# Mutating a helical minibinder against Giardia hydroxyacylglutathione hydrolase

The starting design is a 68-residue minibinder that lays two helices across a loop-rich surface of hydroxyacylglutathione hydrolase from Giardia intestinalis. All structures and binding effects here are computed, not measured.

Target: MTELRIVSEPVGPLQSNCIVLYNERTRSAILIDPGWEAPVIDKTIQHLKLTVKAILLTHVHFDNALYAGEFKKKYIQRYPPLKIMCHQADLFLWDNLLSTAKECGAEVPKHFPCRPDETFGSDDSWDIDGITLEVIHTPGHTPGSVCLLSDADKVVCTGDTLFANGYGRLDFPEAHRISHKDSIRRLKSRCPGYLIYPGHGPLASISESIPDQQLHY

Starting design: GREALKELIEEVKKWIRRGKMFYNYEKKYKEHADEGKKEDVRQEIRNLEQAIAINEQKLKQLQEALAQ

Predicted starting complex, target first:
Amino acid sequence: MTELRIVSEPVGPLQSNCIVLYNERTRSAILIDPGWEAPVIDKTIQHLKLTVKAILLTHVHFDNALYAGEFKKKYIQRYPPLKIMCHQADLFLWDNLLSTAKECGAEVPKHFPCRPDETFGSDDSWDIDGITLEVIHTPGHTPGSVCLLSDADKVVCTGDTLFANGYGRLDFPEAHRISHKDSIRRLKSRCPGYLIYPGHGPLASISESIPDQQLHY
Amino acid sequence: GREALKELIEEVKKWIRRGKMFYNYEKKYKEHADEGKKEDVRQEIRNLEQAIAINEQKLKQLQEALAQ
């Protein structure tokens, strides 16, 4: 269980975290939330000769997804094919992803996919070459927001559900404040004391994150 | 190398420009946001200020490295 390694690189105009999880022995990797160019992530993949097995989105906003197609193109393997995946409840957000990025002045990269290759559900998990991840469905920031849990290593990638000192904004039309409050409660109950790898900001122990009483709804 | 450094400098300049565009958008949005949304917008403005500052410092460091 100590073979898992995690690199998180803050990238882009919003300093969102692009994350690679890899098994040191098998050299297999999973890429999470590639919103922008990530030279440290690229260096890690290339230097260690990692094989990227999946690209997972914790939720579908442009700063987490915009460069997923560029990374897929760069690291695609013939078999099994490299797939970009998000939770099925966020599938509808792909319809507006490009227009939202353009309204905010972002340039769209050459290999931007108009949809994911596949969706996953709330009960899905991956067990790929020594990397075990479980989905925790944490709606709130988006309807399909998830945390990706490595229970054996006591770590969780939380996307914009939970940060060291806060959480992702809840003022967008797709957000739902009551669901977010319930999601945080469930996440903390499932992952007591786990190390969080958030979508923004520094790592934290989940016990050091914002208390439920300070959530503003 | 030097060429990779130059390329990264250009990307960080783009990030700063886009971050400032997002900041200006949020500032205008705040003027019209409902009271229930204003705290989320204020937090995003603070996050953007931090991200811009981080990227500006990164740019300065990269430019100093190139000059050596």

On the binder's first helix, Trp15, Arg18 and Phe22 gather around target Pro13. On its second, Leu48 and Ala51 rest against target Leu14, and Asn55 hydrogen-bonds to the same stretch. Charged binder residues meet target Glu37 on one flank and Arg169, Asp171 and Arg177 on another.

## K37M+N55Y

Binder Lys37 rests on target Asp171, while binder Asn55 hydrogen-bonds to target Gln15 and the Gly12 backbone. Does K37M+N55Y damage binding?

It does: predicted binding suffers badly, and no reliable pose emerges. Tyrosine may be too large to reproduce asparagine's hydrogen bonds, though either mutation could be responsible.

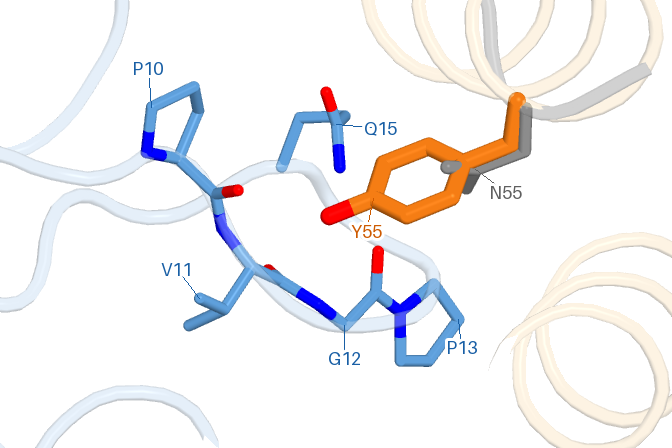
N55Y laid onto the earlier pose near target Gly12 and Gln15, with the old side chain gray, the new orange and target residues blue. Each close-up shows one of several predicted models, with close polar atoms joined by dashes; the description keeps to bonds found in a majority of the models.

## D40F+K58R

Binder Asp40 forms a salt bridge with target Arg177 beside the like-charged Asp171; binder Lys58 grazes target Pro10. How would affinity compare with D40F+K58R?

Predicted affinity is far lower than the starting design's, and the binder's placement is uncertain. Phenylalanine cannot form the salt bridge, but this trial does not isolate that loss.

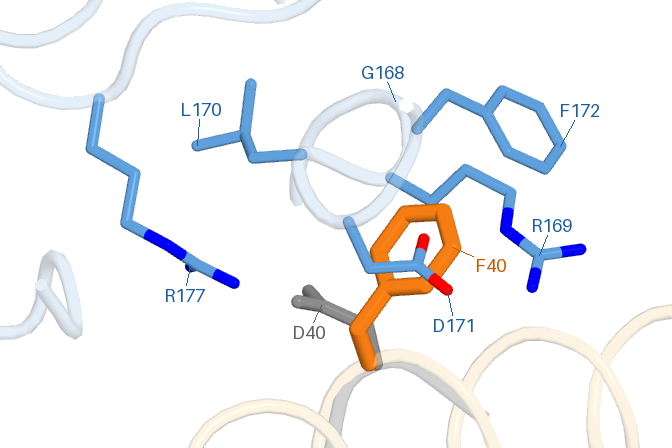
D40F laid onto the earlier pose near target Asp171 and Arg177.

## W15Y+G36L

Binder Trp15 covers target Val11, Gly12 and Pro13; binder Gly36 only brushes target Arg177. Is W15Y+G36L enhancing, neutral or detrimental?

It is predicted to be strongly detrimental, with no dependable pose. Tyrosine's smaller ring may cover the loop poorly, or leucine may crowd a spot that glycine leaves open.

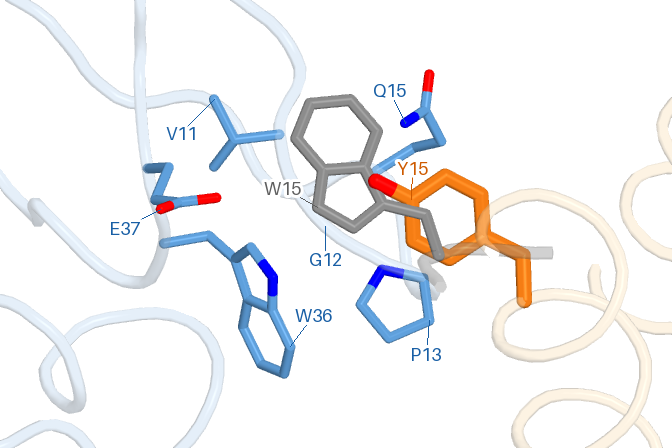
W15Y beside target Val11, Gly12 and Pro13.

## R18L+L48W

Binder Arg18 touches target Pro13, Trp36 and Ala106 and pairs with Glu107; binder Leu48 meets target Leu14. Is R18L+L48W an improvement?

No, it is a large predicted step backward, without a settled pose. Tryptophan may be too bulky beside target Leu14, although replacing arginine could also matter. The starting design stays.

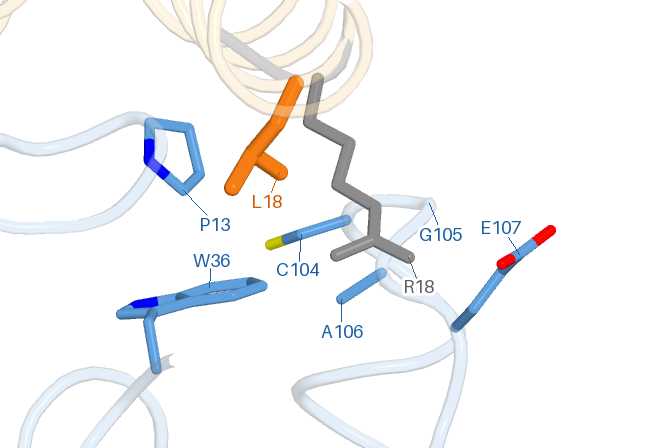
R18L laid onto the earlier pose near target Pro13, Trp36 and Glu107.

## E11L

Binder Glu11 lies against target Glu37, putting negative charges close together. Does E11L harm binding?

It doesn't: predicted binding improves greatly, making this the best design so far and the base for the following trials. Leu11 contacts target Glu37 and Pro39, and binder Trp15 gains a hydrogen bond to that glutamate. Leucine probably both relieves repulsion and offers the proline ring a nonpolar partner.

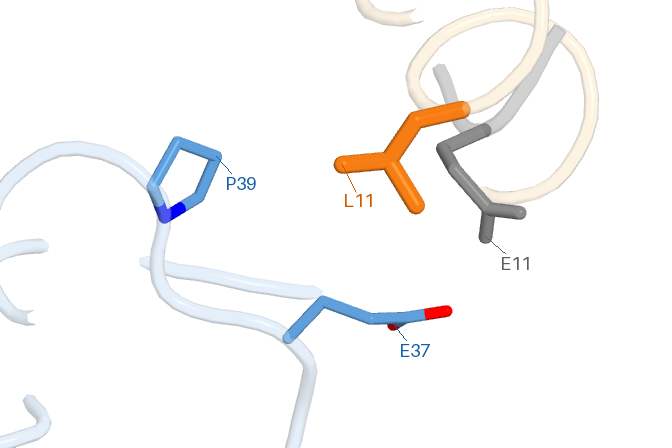
E11L beside target Glu37 and Pro39.

## W15I+K37N

Binder Trp15 now engages target Glu37 as well as Val11 through Pro13, and binder Lys37 still touches target Asp171. How would a version differing only by W15I+K37N compare?

Its modelled affinity is much lower, and it cannot be placed reliably. Isoleucine lacks tryptophan's broad face and hydrogen-bond donor, a plausible cause, though K37N may contribute.

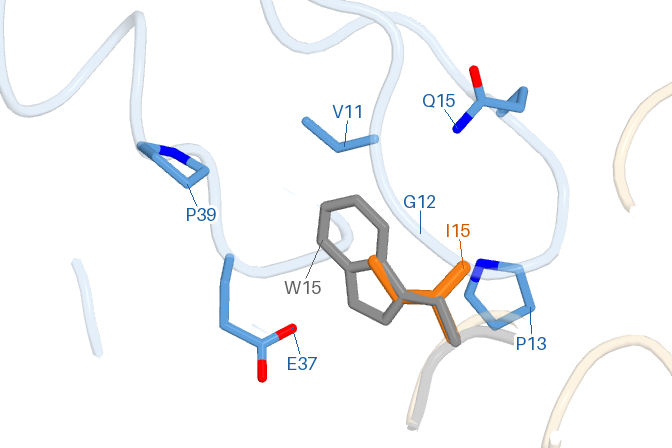
W15I laid onto the earlier pose near target Val11, Pro13 and Glu37.

## F22W+E26A

Binder Phe22 nestles among target Pro13, Leu14, Trp36, Phe62, Cys104 and Gly105; binder Glu26 forms a salt bridge with target Arg169. Does F22W+E26A enhance affinity, preserve it or reduce it?

It sharply reduces predicted affinity. Trp22 hydrogen-bonds to the target's Cys104 backbone but leaves Pro13, Trp36 and Gly105. Ala26 makes no lasting contact, and binder Lys37 and Glu44 disengage. Poorer ring fit and the missing salt bridge may both count.

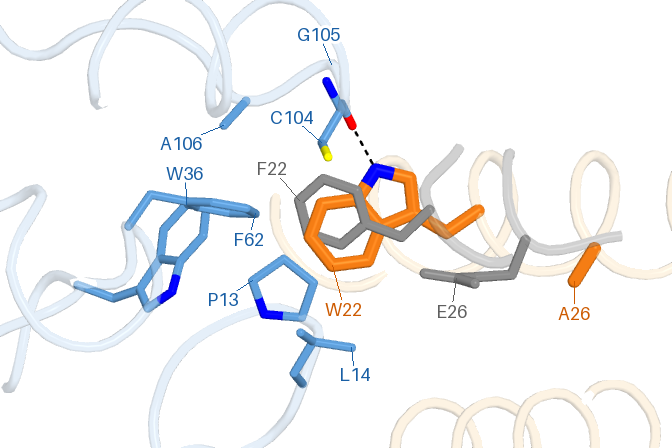
F22W+E26A with target Leu14, Phe62 and Cys104.

## M21D

Binder Met21 lightly touches target Cys104 and Gly105. Does M21D improve on the best design so far?

No, predicted binding is on par, and methionine stays. Asp21 just grazes target Cys104, suggesting that this position has little to lose.

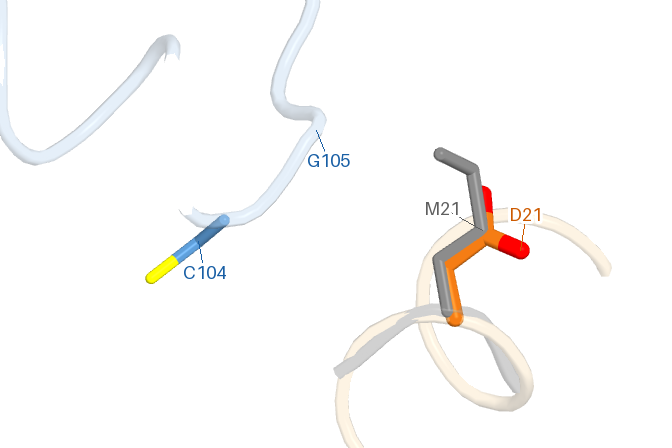
M21D beside target Cys104 and Gly105.

## D40Y

Binder Asp40 sits near both an opposite charge, target Arg177, and a like charge, target Asp171. Does D40Y damage binding?

It doesn't: predicted binding is stable, though the mutation is not kept. Tyr40 lies against target Arg169, Leu170, Asp171 and Arg177. Added packing and relieved repulsion may offset the lost salt bridge, so losing that bridge seems insufficient to explain D40F+K58R.

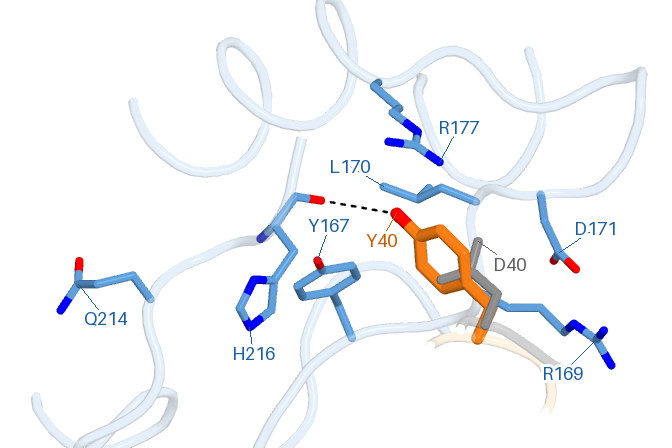
D40Y among target Arg169, Leu170, Asp171 and Arg177.

## L11Q

Binder Leu11 contacts target Glu37 and Pro39. With L11Q as the only difference, how would affinity compare?

Predicted affinity is much lower. Gln11 still touches target Glu37 but loses Pro39, and binder Ile54 leaves target Gln15. Because glutamine is uncharged, leucine's advantage probably depends on nonpolar packing beyond simply removing a charge.

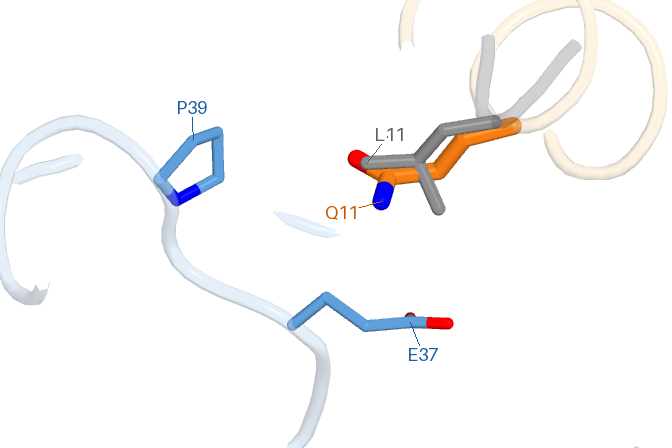
L11Q beside target Glu37 and Pro39.

## F22N+Y25A

Binder Phe22 fills the hydrophobic patch around target Leu14, Trp36 and Phe62, while binder Tyr25 skims target Glu103. Is F22N+Y25A enhancing, neutral or detrimental?

Its computed effect is severely detrimental. Asn22 hardly reaches target Pro13 and Cys104, Ala25 has no persistent contact, and binder Leu8 loses target Pro39. A small polar residue probably cannot replace the phenyl ring, though the two mutations are not separated.

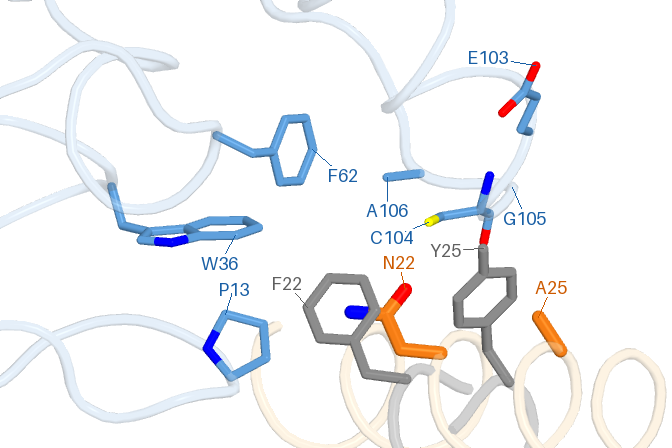
F22N+Y25A with target Pro13, Phe62, Glu103 and Cys104.

## A51W

Binder Ala51 tucks against target Leu14 and Gln15. Is A51W an improvement?

No, it is a major step backward in predicted binding, leaving no convincing pose. The helix likely runs too close to the target here to fit tryptophan where a methyl group sits.

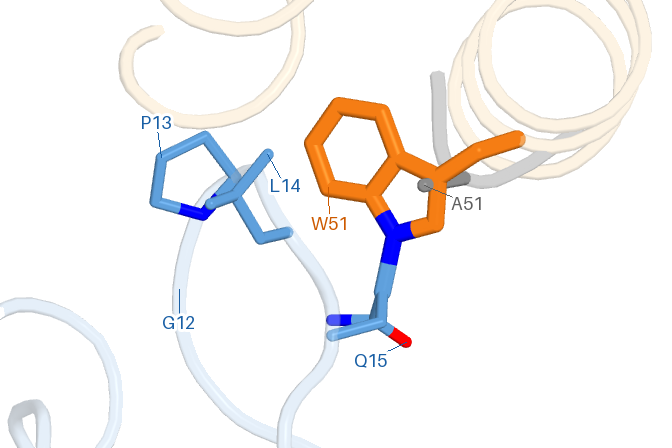
A51W beside target Leu14 and Gln15.

## Y29H+N55E

Binder Tyr29 brushes target Arg169 and Asp171; binder Asn55 hydrogen-bonds to target Gly12 and Gln15. Does Y29H+N55E hurt binding?

It does: predicted binding suffers. His29 holds no steady contact. Glu55 touches target Pro13 and keeps the Gln15 hydrogen bond but loses the one to Gly12's backbone, perhaps because glutamate is longer and lacks an amide donor. Binder Ala51 and Ile54 also lose packing, and neither mutation can be singled out.

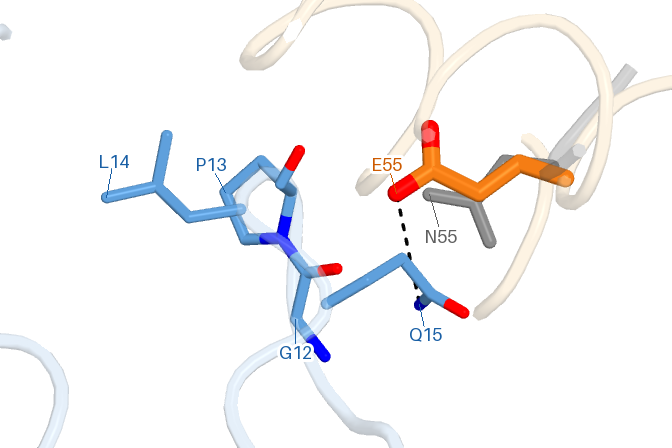
N55E beside target Gly12, Pro13 and Gln15.

## K58H

Binder Lys58 makes only glancing contact with target Pro10 and Gln15. How would affinity compare with K58H alone?

Predicted affinity is roughly unchanged, and lysine stays. His58 has no consistent target contact, so the lysine's contacts appear dispensable.

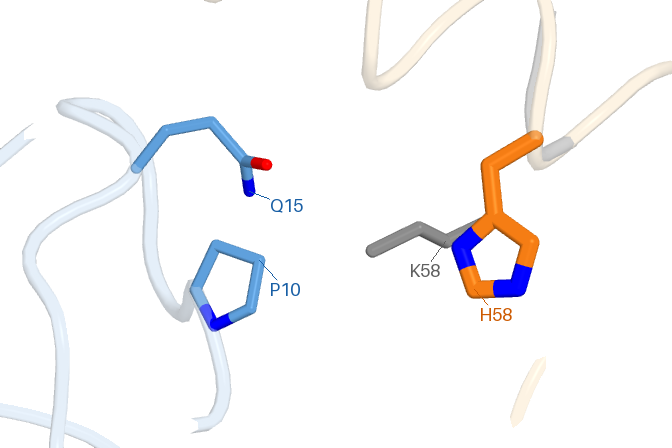
K58H near target Pro10 and Gln15.

## L11H+W15I

Binder Leu11 meets target Glu37 and Pro39; binder Trp15 spans target Val11 through Pro13 and hydrogen-bonds to Glu37. Is L11H+W15I helpful, neutral or harmful?

It is predicted to be very harmful. His11 hydrogen-bonds to target Glu37 but leaves Pro39, while Ile15 touches target Gly12, Pro13 and Trp36 but loses Val11 and Glu37. Binder Leu8, Ile54 and Asn55 shed contacts too. The new hydrogen bond apparently cannot repay the combined losses.

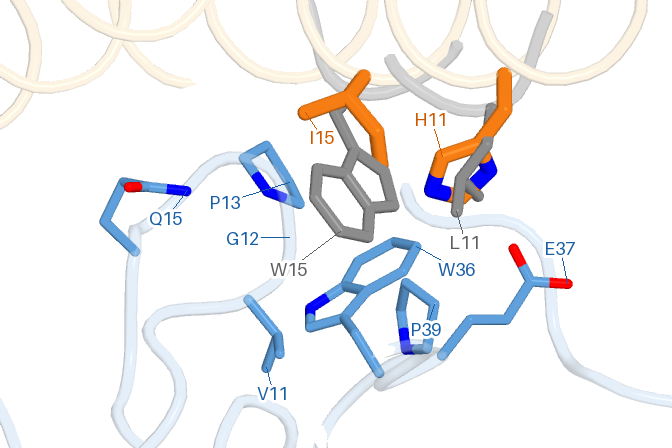
L11H+W15I with target Pro13, Trp36, Glu37 and Pro39.

## R18I+L48I

Binder Arg18 lies along target Pro13 and Ala106 and forms a salt bridge with Glu107; binder Leu48 touches target Leu14. Does R18I+L48I improve on the best design so far?

Yes, predicted binding improves, and both mutations are kept. Ile18 sits against target Pro13 and Trp36, and Ile48 retains target Leu14. Binder Arg17 takes over the salt bridge, binder Lys14 hydrogen-bonds to target Tyr67, and binder Tyr25 settles against target Glu103. Position 18 may gain nonpolar packing while its neighbour supplies the charge, but the credit belongs to the pair.

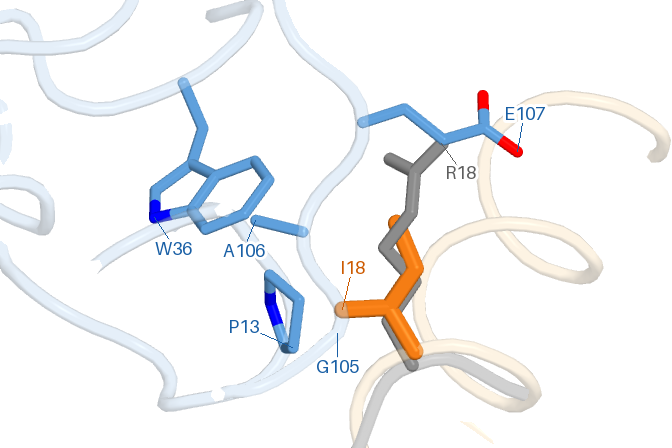
R18I beside target Pro13, Trp36 and Glu107.

## What the target wants from a binder

The best design overall carries E11L+R18I+L48I and is predicted to bind far better than the start, with a confidently modelled interface.

Final design: GREALKELIELVKKWIRIGKMFYNYEKKYKEHADEGKKEDVRQEIRNIEQAIAINEQKLKQLQEALAQ

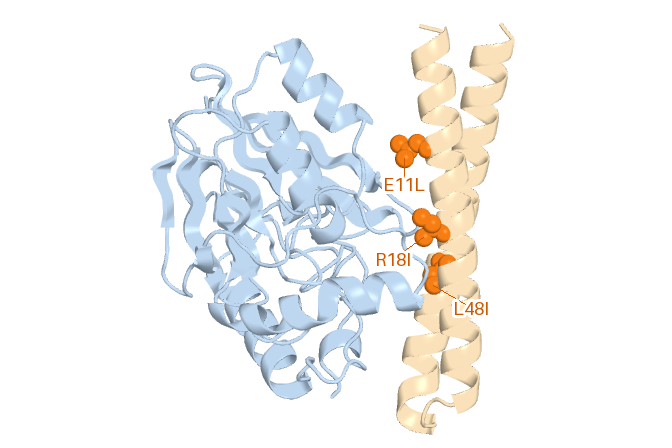
The final complex, with the target pale blue, the binder pale orange and the E11L+R18I+L48I side chains as orange spheres.

The predictions favor nonpolar cover around target Pro13 and Leu14: aromatic Trp15 and Phe22 on the binder, isoleucines at 18 and 48, and a small Ala51. The clearest single preference is at binder position 11, where leucine beats both glutamate and glutamine beside target Glu37 and Pro39.

Polar contacts frame this core in the favored design. Binder Asn55 hydrogen-bonds to target Gly12 and Gln15, and binder Lys14, Arg17 and Glu26 pair with target Glu37, Glu107 and Arg169, respectively. Binder positions 21, 40 and 58 each tolerate the one substitution tried alone.

The predictions argue against polar residues at binder position 11 and bulk at 51. With less certainty, because the mutations come in pairs, they also discourage tryptophan at 48 and replacing the binder's Trp15, Phe22 or Asn55.